# Side-chain substitutions in a nanobody designed against a Bacteroidota toxin

The target is a toxin from Bacteroidota, or possibly one domain of it.

Target sequence: MPKYDFLISIKAKEDLQRIWEYTFENWSENQADDYYLSIVNKIEQICDHPFSGIDCDFIRAGYRKAWIKSHVIFYRLASNHTIEIIRILHQKQDVNPDLFL

Starting nanobody (the binder), numbered sequentially along the chain: EVQLVESGGGLVQAGGSLRLSCAASGFDIANNKSTWYRQAPGKEREWVAAIFLFFFPFYADSVKGRFTISRDNSKNTVYLQMNSLKPEDTAVYYCNVNPANGSKPGNKYWGQGTQVTVSS

Backbone model:
Amino acid sequence: MPKYDFLISIKAKEDLQRIWEYTFENWSENQADDYYLSIVNKIEQICDHPFSGIDCDFIRAGYRKAWIKSHVIFYRLASNHTIEIIRILHQKQDVNPDLFL
Amino acid sequence: EVQLVESGGGLVQAGGSLRLSCAASGFDIANNKSTWYRQAPGKEREWVAAIFLFFFPFYADSVKGRFTISRDNSKNTVYLQMNSLKPEDTAVYYCNVNPANGSKPGNKYWGQGTQVTVSS
């Protein structure tokens, strides 16, 4: 029942801006806006159901992931009913520990 | 009827500051994406800064750290605070508002533009 708040990391903000820019350059502004909004809507869904993401302790303890279109949102539960959005990476990107530093 | 009225442009020395305003009427800016674009003579229009309904803004690399986009929902107005201005920032600045829904692309609204001239 309690809705979580979220914080978004500097790297995740950069990830989101790059996704918007790439979509803008390769398709259209409307498609870039729609894709950005779909990612933001997914973040809101995670705040409503913070345990709905898949546990990915293999990368780092406490991390979870959730899918949106061609991207994966990596997040963790922080204190005080807050989630932290760590990275937003393309689903085909090779995931290694350096991406989460 | 939807209108966007830009103001705040002018002539300023390098290193100076200007604040652009984009006052909207006929719709609520809080539920829309607002973007500042600029176009210098002989160059293509480029985006400068954008603010979405979900809060954090985007900035082109050329202005990051110097420009700040904001909005005042009570005045239905979007602002662009421009600090540490450079001659390269000389351009006509346009305000653009795009509805947040996934409907037709033709719902974008543009202002007439405001000239910013930065002298050495």

All structures here are predictions, and every effect on binding is computed from them rather than measured.

1. Phe52→Leu/Pro57→Thr is predicted to impair binding relative to the starting design, which serves as the template. In the binder's CDR2, Phe52 rests against target Trp20, Asp33 and Tyr36, while Pro57 makes no consistent contact. The candidate cannot be placed reliably on the toxin. A smaller side chain at 52 or a loop loosened by the loss of proline could be responsible.

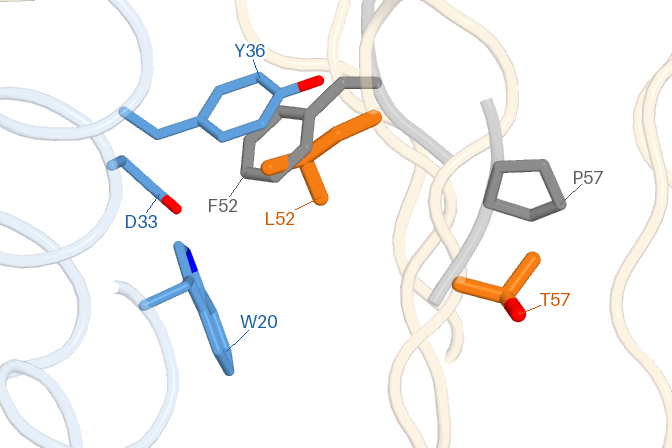
Phe52→Leu/Pro57→Thr near target Trp20, Asp33 and Tyr36, with old side chains in gray, new ones in orange and target residues in blue. The close-ups each come from a single predicted structure, whose polar contacts are dashed; a bond that most other predictions lack is treated as absent in the text.

2. Phe52→Leu/Asn101→Arg is computed to be unfavorable. Binder Leu52 keeps only target Tyr36 of the ring's former partners. In CDR3, Asn101 had grazed target Asp34, whereas arginine forms a salt bridge with Glu44. The binder shifts, making some new contacts, but its Phe56 and Phe58 both leave target Leu16. The lost packing may outweigh the new charge pair.

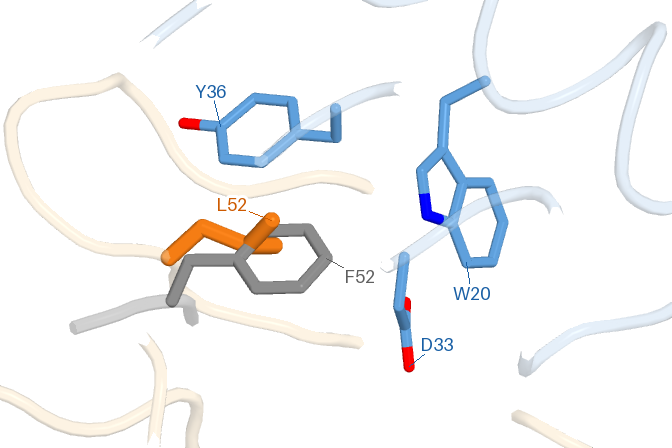
Phe52→Leu beside target Trp20, Asp33 and Tyr36.

3. With Phe52→Val/Tyr59→Gly, the candidate is much less likely to bind, by the model, and has no dependable pose. Valine may be too short to replace the ring against target Trp20 and Tyr36. Binder Tyr59 hydrogen-bonds to target Gln17 through its backbone, which glycine retains, so any harm there might come from added flexibility.

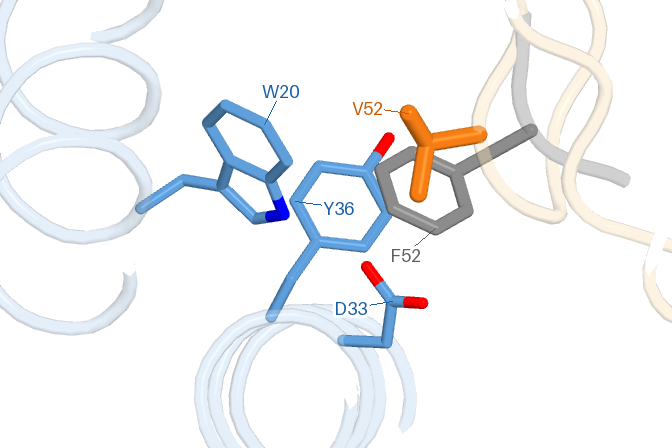
Phe52→Val, overlaid on the template's pose, with target Trp20, Asp33 and Tyr36.

4. Thr35→Tyr/Phe58→Glu is predicted to be very harmful. Binder Thr35, in CDR1, only brushes target Glu29, but Phe58, in CDR2, lies against target Leu16, Gln17, Trp20 and Tyr36. No convincing complex emerges. Burying a carboxylate on this largely nonpolar patch is probably costly, although the bulky tyrosine could also interfere.

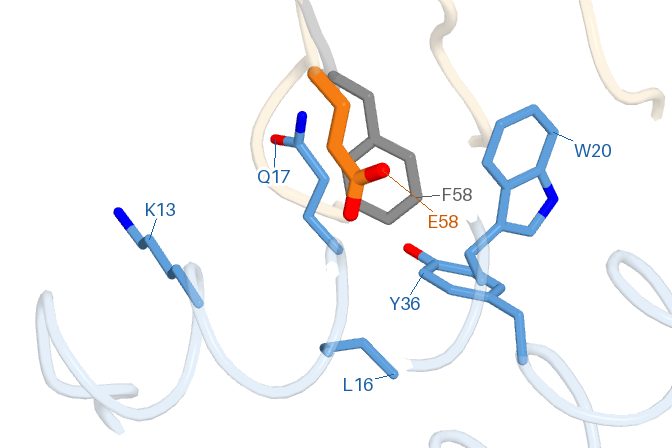
Phe58→Glu, superimposed on the template's pose, among target Lys13, Leu16, Gln17, Trp20 and Tyr36.

5. The model finds Phe56→Asn/Asn98→Asp unfavorable and leaves the binder's position uncertain. In the template, CDR2 Phe56 covers target Ile8, Lys13 and Leu16, and CDR3 Asn98 hydrogen-bonds to target Asn30 and Asp33. The candidate puts a polar amide on greasy side chains and an acid beside another acid, and either could explain the decline.

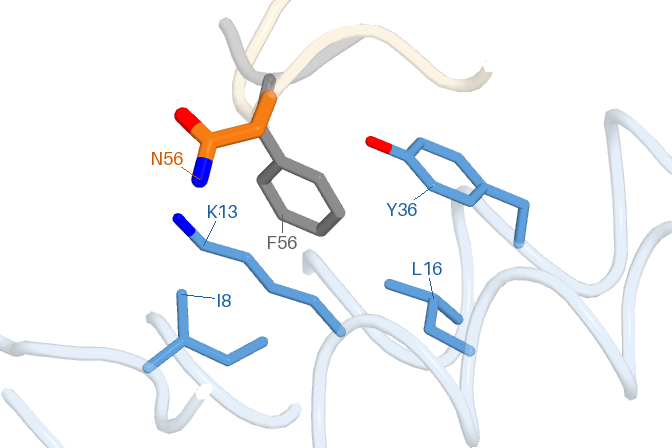
Phe56→Asn, set on the template's pose, near target Ile8, Lys13, Leu16 and Tyr36.

6. Lys33→Leu/Gly102→Ile is predicted to be harmless but no improvement, so the template stands. Binder Lys33, in CDR1, forms salt bridges with target Glu29 and Asp33; leucine instead nestles against target Asp33, Tyr36 and Leu37. Binder Ile102 also reaches that Leu37, where glycine had only skimmed Asp34. The pose moves, and binder Phe55 and Phe56 lose target Phe6 and Leu16, respectively. New nonpolar contact appears roughly to repay the losses.

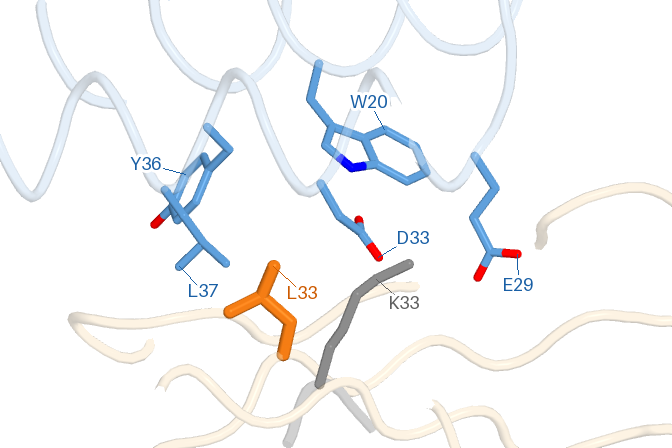
Lys33→Leu with target Trp20, Glu29, Asp33, Tyr36 and Leu37.

7. Asn98→Trp/Pro105→Ala, both in CDR3, is predicted to impair binding. Binder Trp98 still meets target Asn30 and Asp33, but without asparagine's hydrogen bonds. Position 105 hardly reaches target Asn30 as either residue, and binder Phe55 comes away from target Phe6. These polar partners seem to prefer hydrogen bonding to bulk, though removing proline may also matter.

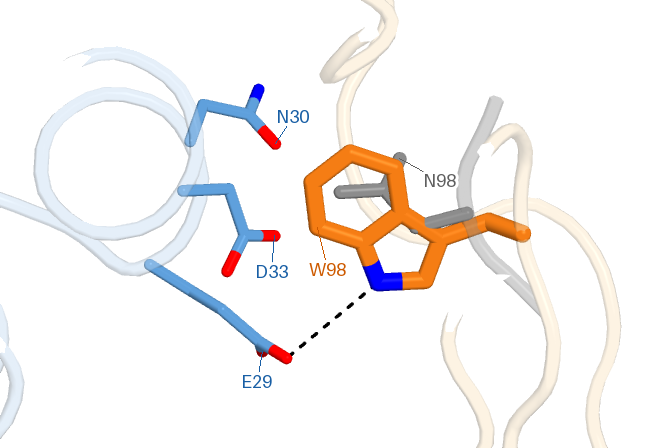
Asn98→Trp next to target Glu29, Asn30 and Asp33.

8. Phe52→Leu/Phe56→Lys is computed to be strongly unfavorable, with no trustworthy placement of the binder. The candidate removes the CDR2 rings that cover target Trp20 and Tyr36 on one side and Ile8 and Leu16 on the other. Lysine at 56 would also bring positive charge to that nonpolar surface and close to target Lys13, a plausible further penalty.

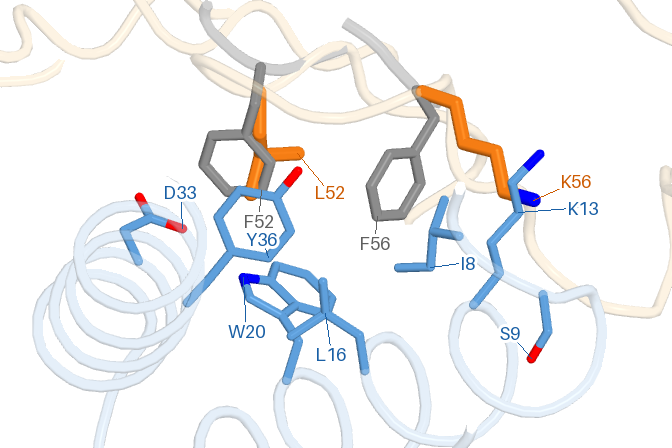
Phe52→Leu/Phe56→Lys, overlaid on the template's pose, with target Ile8, Lys13, Leu16, Trp20, Asp33 and Tyr36.

9. Lys33→His/Lys104→Tyr makes the candidate less likely to bind, by the model, and its pose is unresolved. Binder Lys104, in CDR3, has no stable partner, which casts suspicion on position 33. Short and mostly neutral, histidine may supply neither lysine's salt bridges to target Glu29 and Asp33 nor leucine's nonpolar packing. The two substitutions cannot be separated, however.

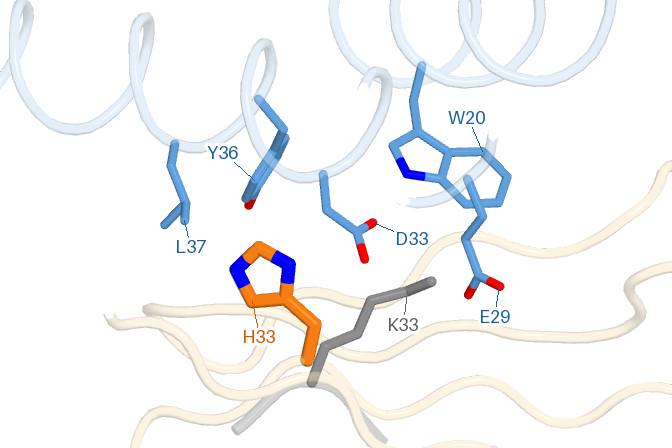
Lys33→His among target Trp20, Glu29, Asp33, Tyr36 and Leu37.

10. Phe58→Val/Asn101→Arg is predicted to improve binding and becomes the template. Binder Val58 keeps target Gln17 and Trp20, gives up Leu16 and Tyr36, and adds Glu21, while Arg101 again pairs with target Glu44. As the pose shifts, binder Phe54 gains target Ile8 and Phe55 moves from target Phe6 to Lys13. The same salt bridge accompanied a decline in candidate 2, so the benefit may depend on how the smaller valine lets CDR2 settle.

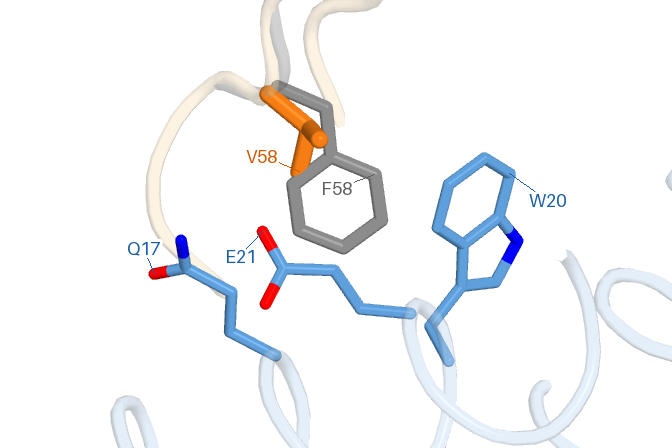
Phe58→Val with target Gln17, Trp20 and Glu21, the old binder overlaid on the new pose.

11. Phe52→Leu/Phe56→Val is computed to be favorable, and both substitutions are carried forward. Binder Leu52 preserves the packing on target Trp20 and Tyr36. Binder Phe56 touches only target Lys13 in the template, whereas valine also reaches Leu16, Gln17 and Tyr36. The backbones of binder Pro57 and Tyr59 gain hydrogen bonds to target Gln17 and Glu21, respectively, although binder Phe55 loses contacts and Asp61 approaches the like-charged target Glu25. Compact side chains seem to let the loop lie closer to the helix. Leu52, present in three poorer candidates, apparently suits this new setting.

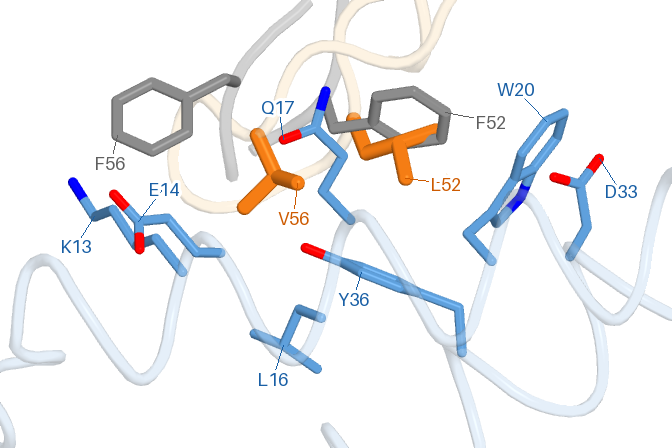
Phe52→Leu/Phe56→Val with target Lys13, Leu16, Gln17, Trp20, Asp33 and Tyr36.

12. Lys33→Arg/Ala100→Val is predicted to be harmful. Binder Arg33 retains the salt bridges to target Glu29 and Asp33 and adds packing against Glu29. In CDR3, Val100 remains at the fringe of target Leu37, as alanine was. The contacts do not account for the decline.

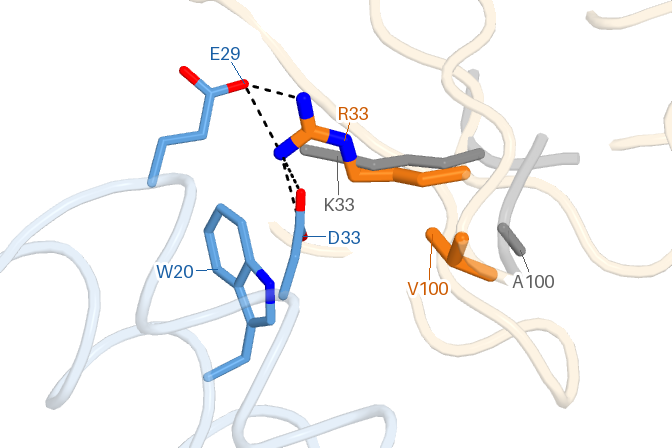
Lys33→Arg/Ala100→Val near target Trp20, Glu29 and Asp33.

13. Val58→Tyr/Tyr59→Asn leaves the candidate far less likely to bind, by the model, and without a credible pose. In the template, binder Val58 fits against target Gln17, Trp20 and Glu21, and the backbone of Tyr59 bonds to Glu21. A ring was accommodated at 58 in the starting pose, but the reseated loop may lack room for one. Asparagine could also unsettle the neighboring backbone.

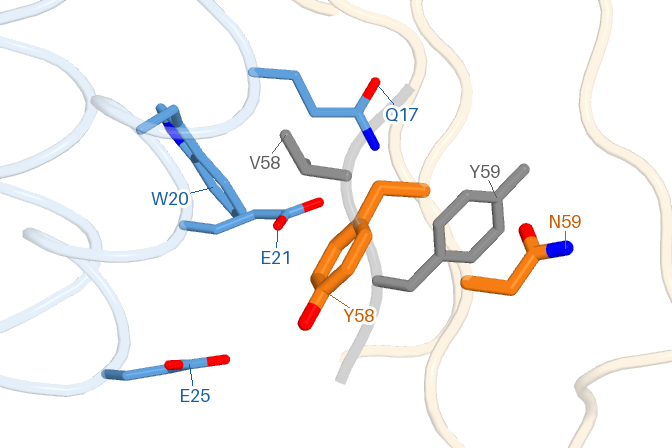
Val58→Tyr/Tyr59→Asn beside target Gln17, Trp20, Glu21 and Glu25.

14. Phe54→Leu/Ala100→Leu is predicted to be helpful and gives the new template. In CDR2, Leu54 touches the same target residues as phenylalanine, namely Phe6, Ile8 and Val40, so this hydrophobic patch seems not to require a ring. Binder Leu100 rests against target Asp33, whereas alanine scarcely met target Leu37. Added contact at 100 or a better fit at 54 could underlie the gain.

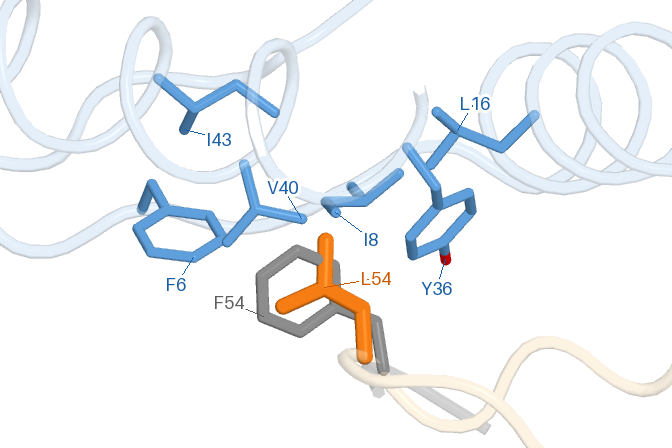
Phe54→Leu among target Phe6, Ile8, Leu16, Tyr36, Val40 and Ile43.

15. Leu52→Asn/Val58→Gly is predicted to impair binding severely. Binder Asn52 keeps target Tyr36 but loses Trp20. Binder Gly58 also loses Trp20 and makes only glancing contact with target Gln17 and Glu21. Nearby, binder Leu53 and Leu54 release target Val40. Removing nonpolar cover from the tryptophan at both positions probably loosens the whole loop.

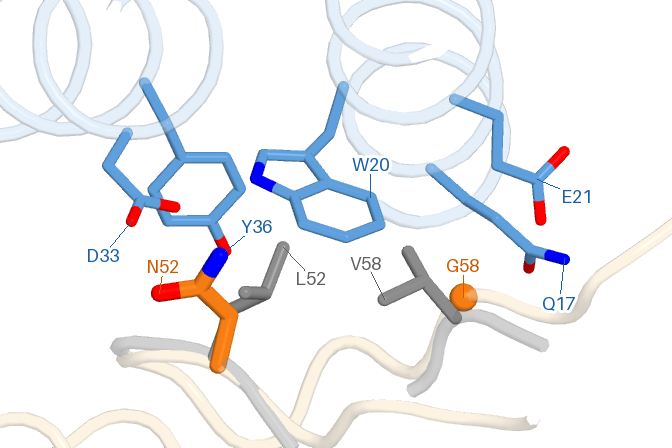
Leu52→Asn/Val58→Gly with target Gln17, Trp20, Glu21, Asp33 and Tyr36.

16. Leu54→Thr/Pro57→Ser is computed to be unfavorable. Binder Thr54 still contacts target Phe6, Ile8 and Val40 and adds a hydrogen bond to Tyr36, while Ser57 keeps proline's backbone bond to target Gln17. The contacts alone reveal no loss. Threonine may fill the hydrophobic patch less well, or serine may leave the loop more flexible.

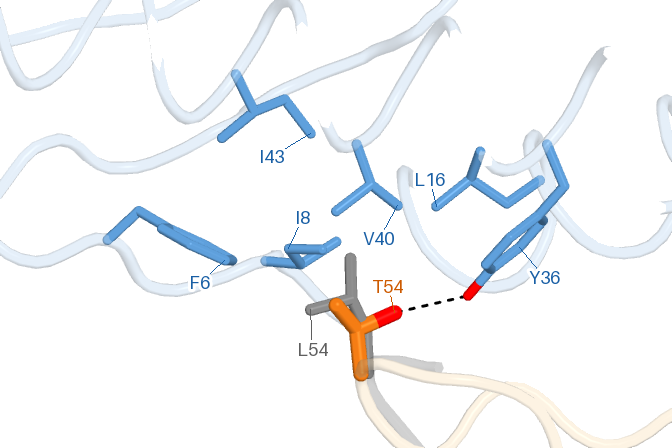
Leu54→Thr near target Phe6, Ile8, Leu16, Tyr36, Val40 and Ile43.

The best design is candidate 14, which carries Phe52→Leu/Phe54→Leu/Phe56→Val/Phe58→Val/Ala100→Leu/Asn101→Arg. It is predicted to bind much better than the starting nanobody, and its interface is modelled with confidence.

Final sequence: EVQLVESGGGLVQAGGSLRLSCAASGFDIANNKSTWYRQAPGKEREWVAAILLLFVPVYADSVKGRFTISRDNSKNTVYLQMNSLKPEDTAVYYCNVNPLRGSKPGNKYWGQGTQVTVSS

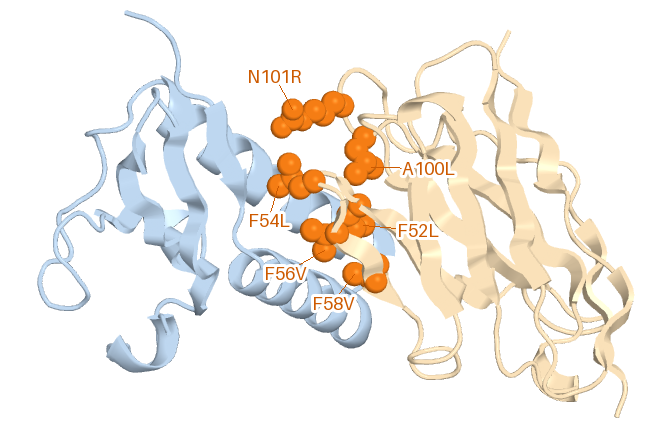
The final complex, with the target in pale blue, the binder in pale orange and side chains that differ from the start as orange spheres.

Against this toxin, the predictions favor a CDR2 that is hydrophobic but compact. Binder Leu52 and Val58, supported by framework Trp47, cover target Trp20. Binder Val56 sits among target Lys13, Leu16, Gln17 and Tyr36, and Leu54 occupies the patch formed by target Phe6, Ile8 and Val40. The backbone at binder positions 53, 57 and 59 hydrogen-bonds to target Tyr36, Gln17 and Glu21, respectively.

Around this core, the preferred design meets acidic residues with positive charge. Binder Lys33 pairs with target Glu29 and Asp33, Lys64 with target Glu21, and Arg101 with target Glu44. That arginine also contacts target Leu37 and Asn41, while binder Leu100 adds packing on target Asp33. Leucine at binder position 33 was tolerated alongside Ile102, but candidates with histidine or arginine there fared worse.

The predictions argue against polar or charged side chains at binder positions 52, 54, 56 and 58, against trimming 52 to valine or 58 to glycine, and against returning a ring to 58. They also favor keeping binder Pro57, Tyr59 and Asn98. Because every candidate changed two positions, these preferences are inferences from combinations, and a residue's predicted value can depend on its neighbors.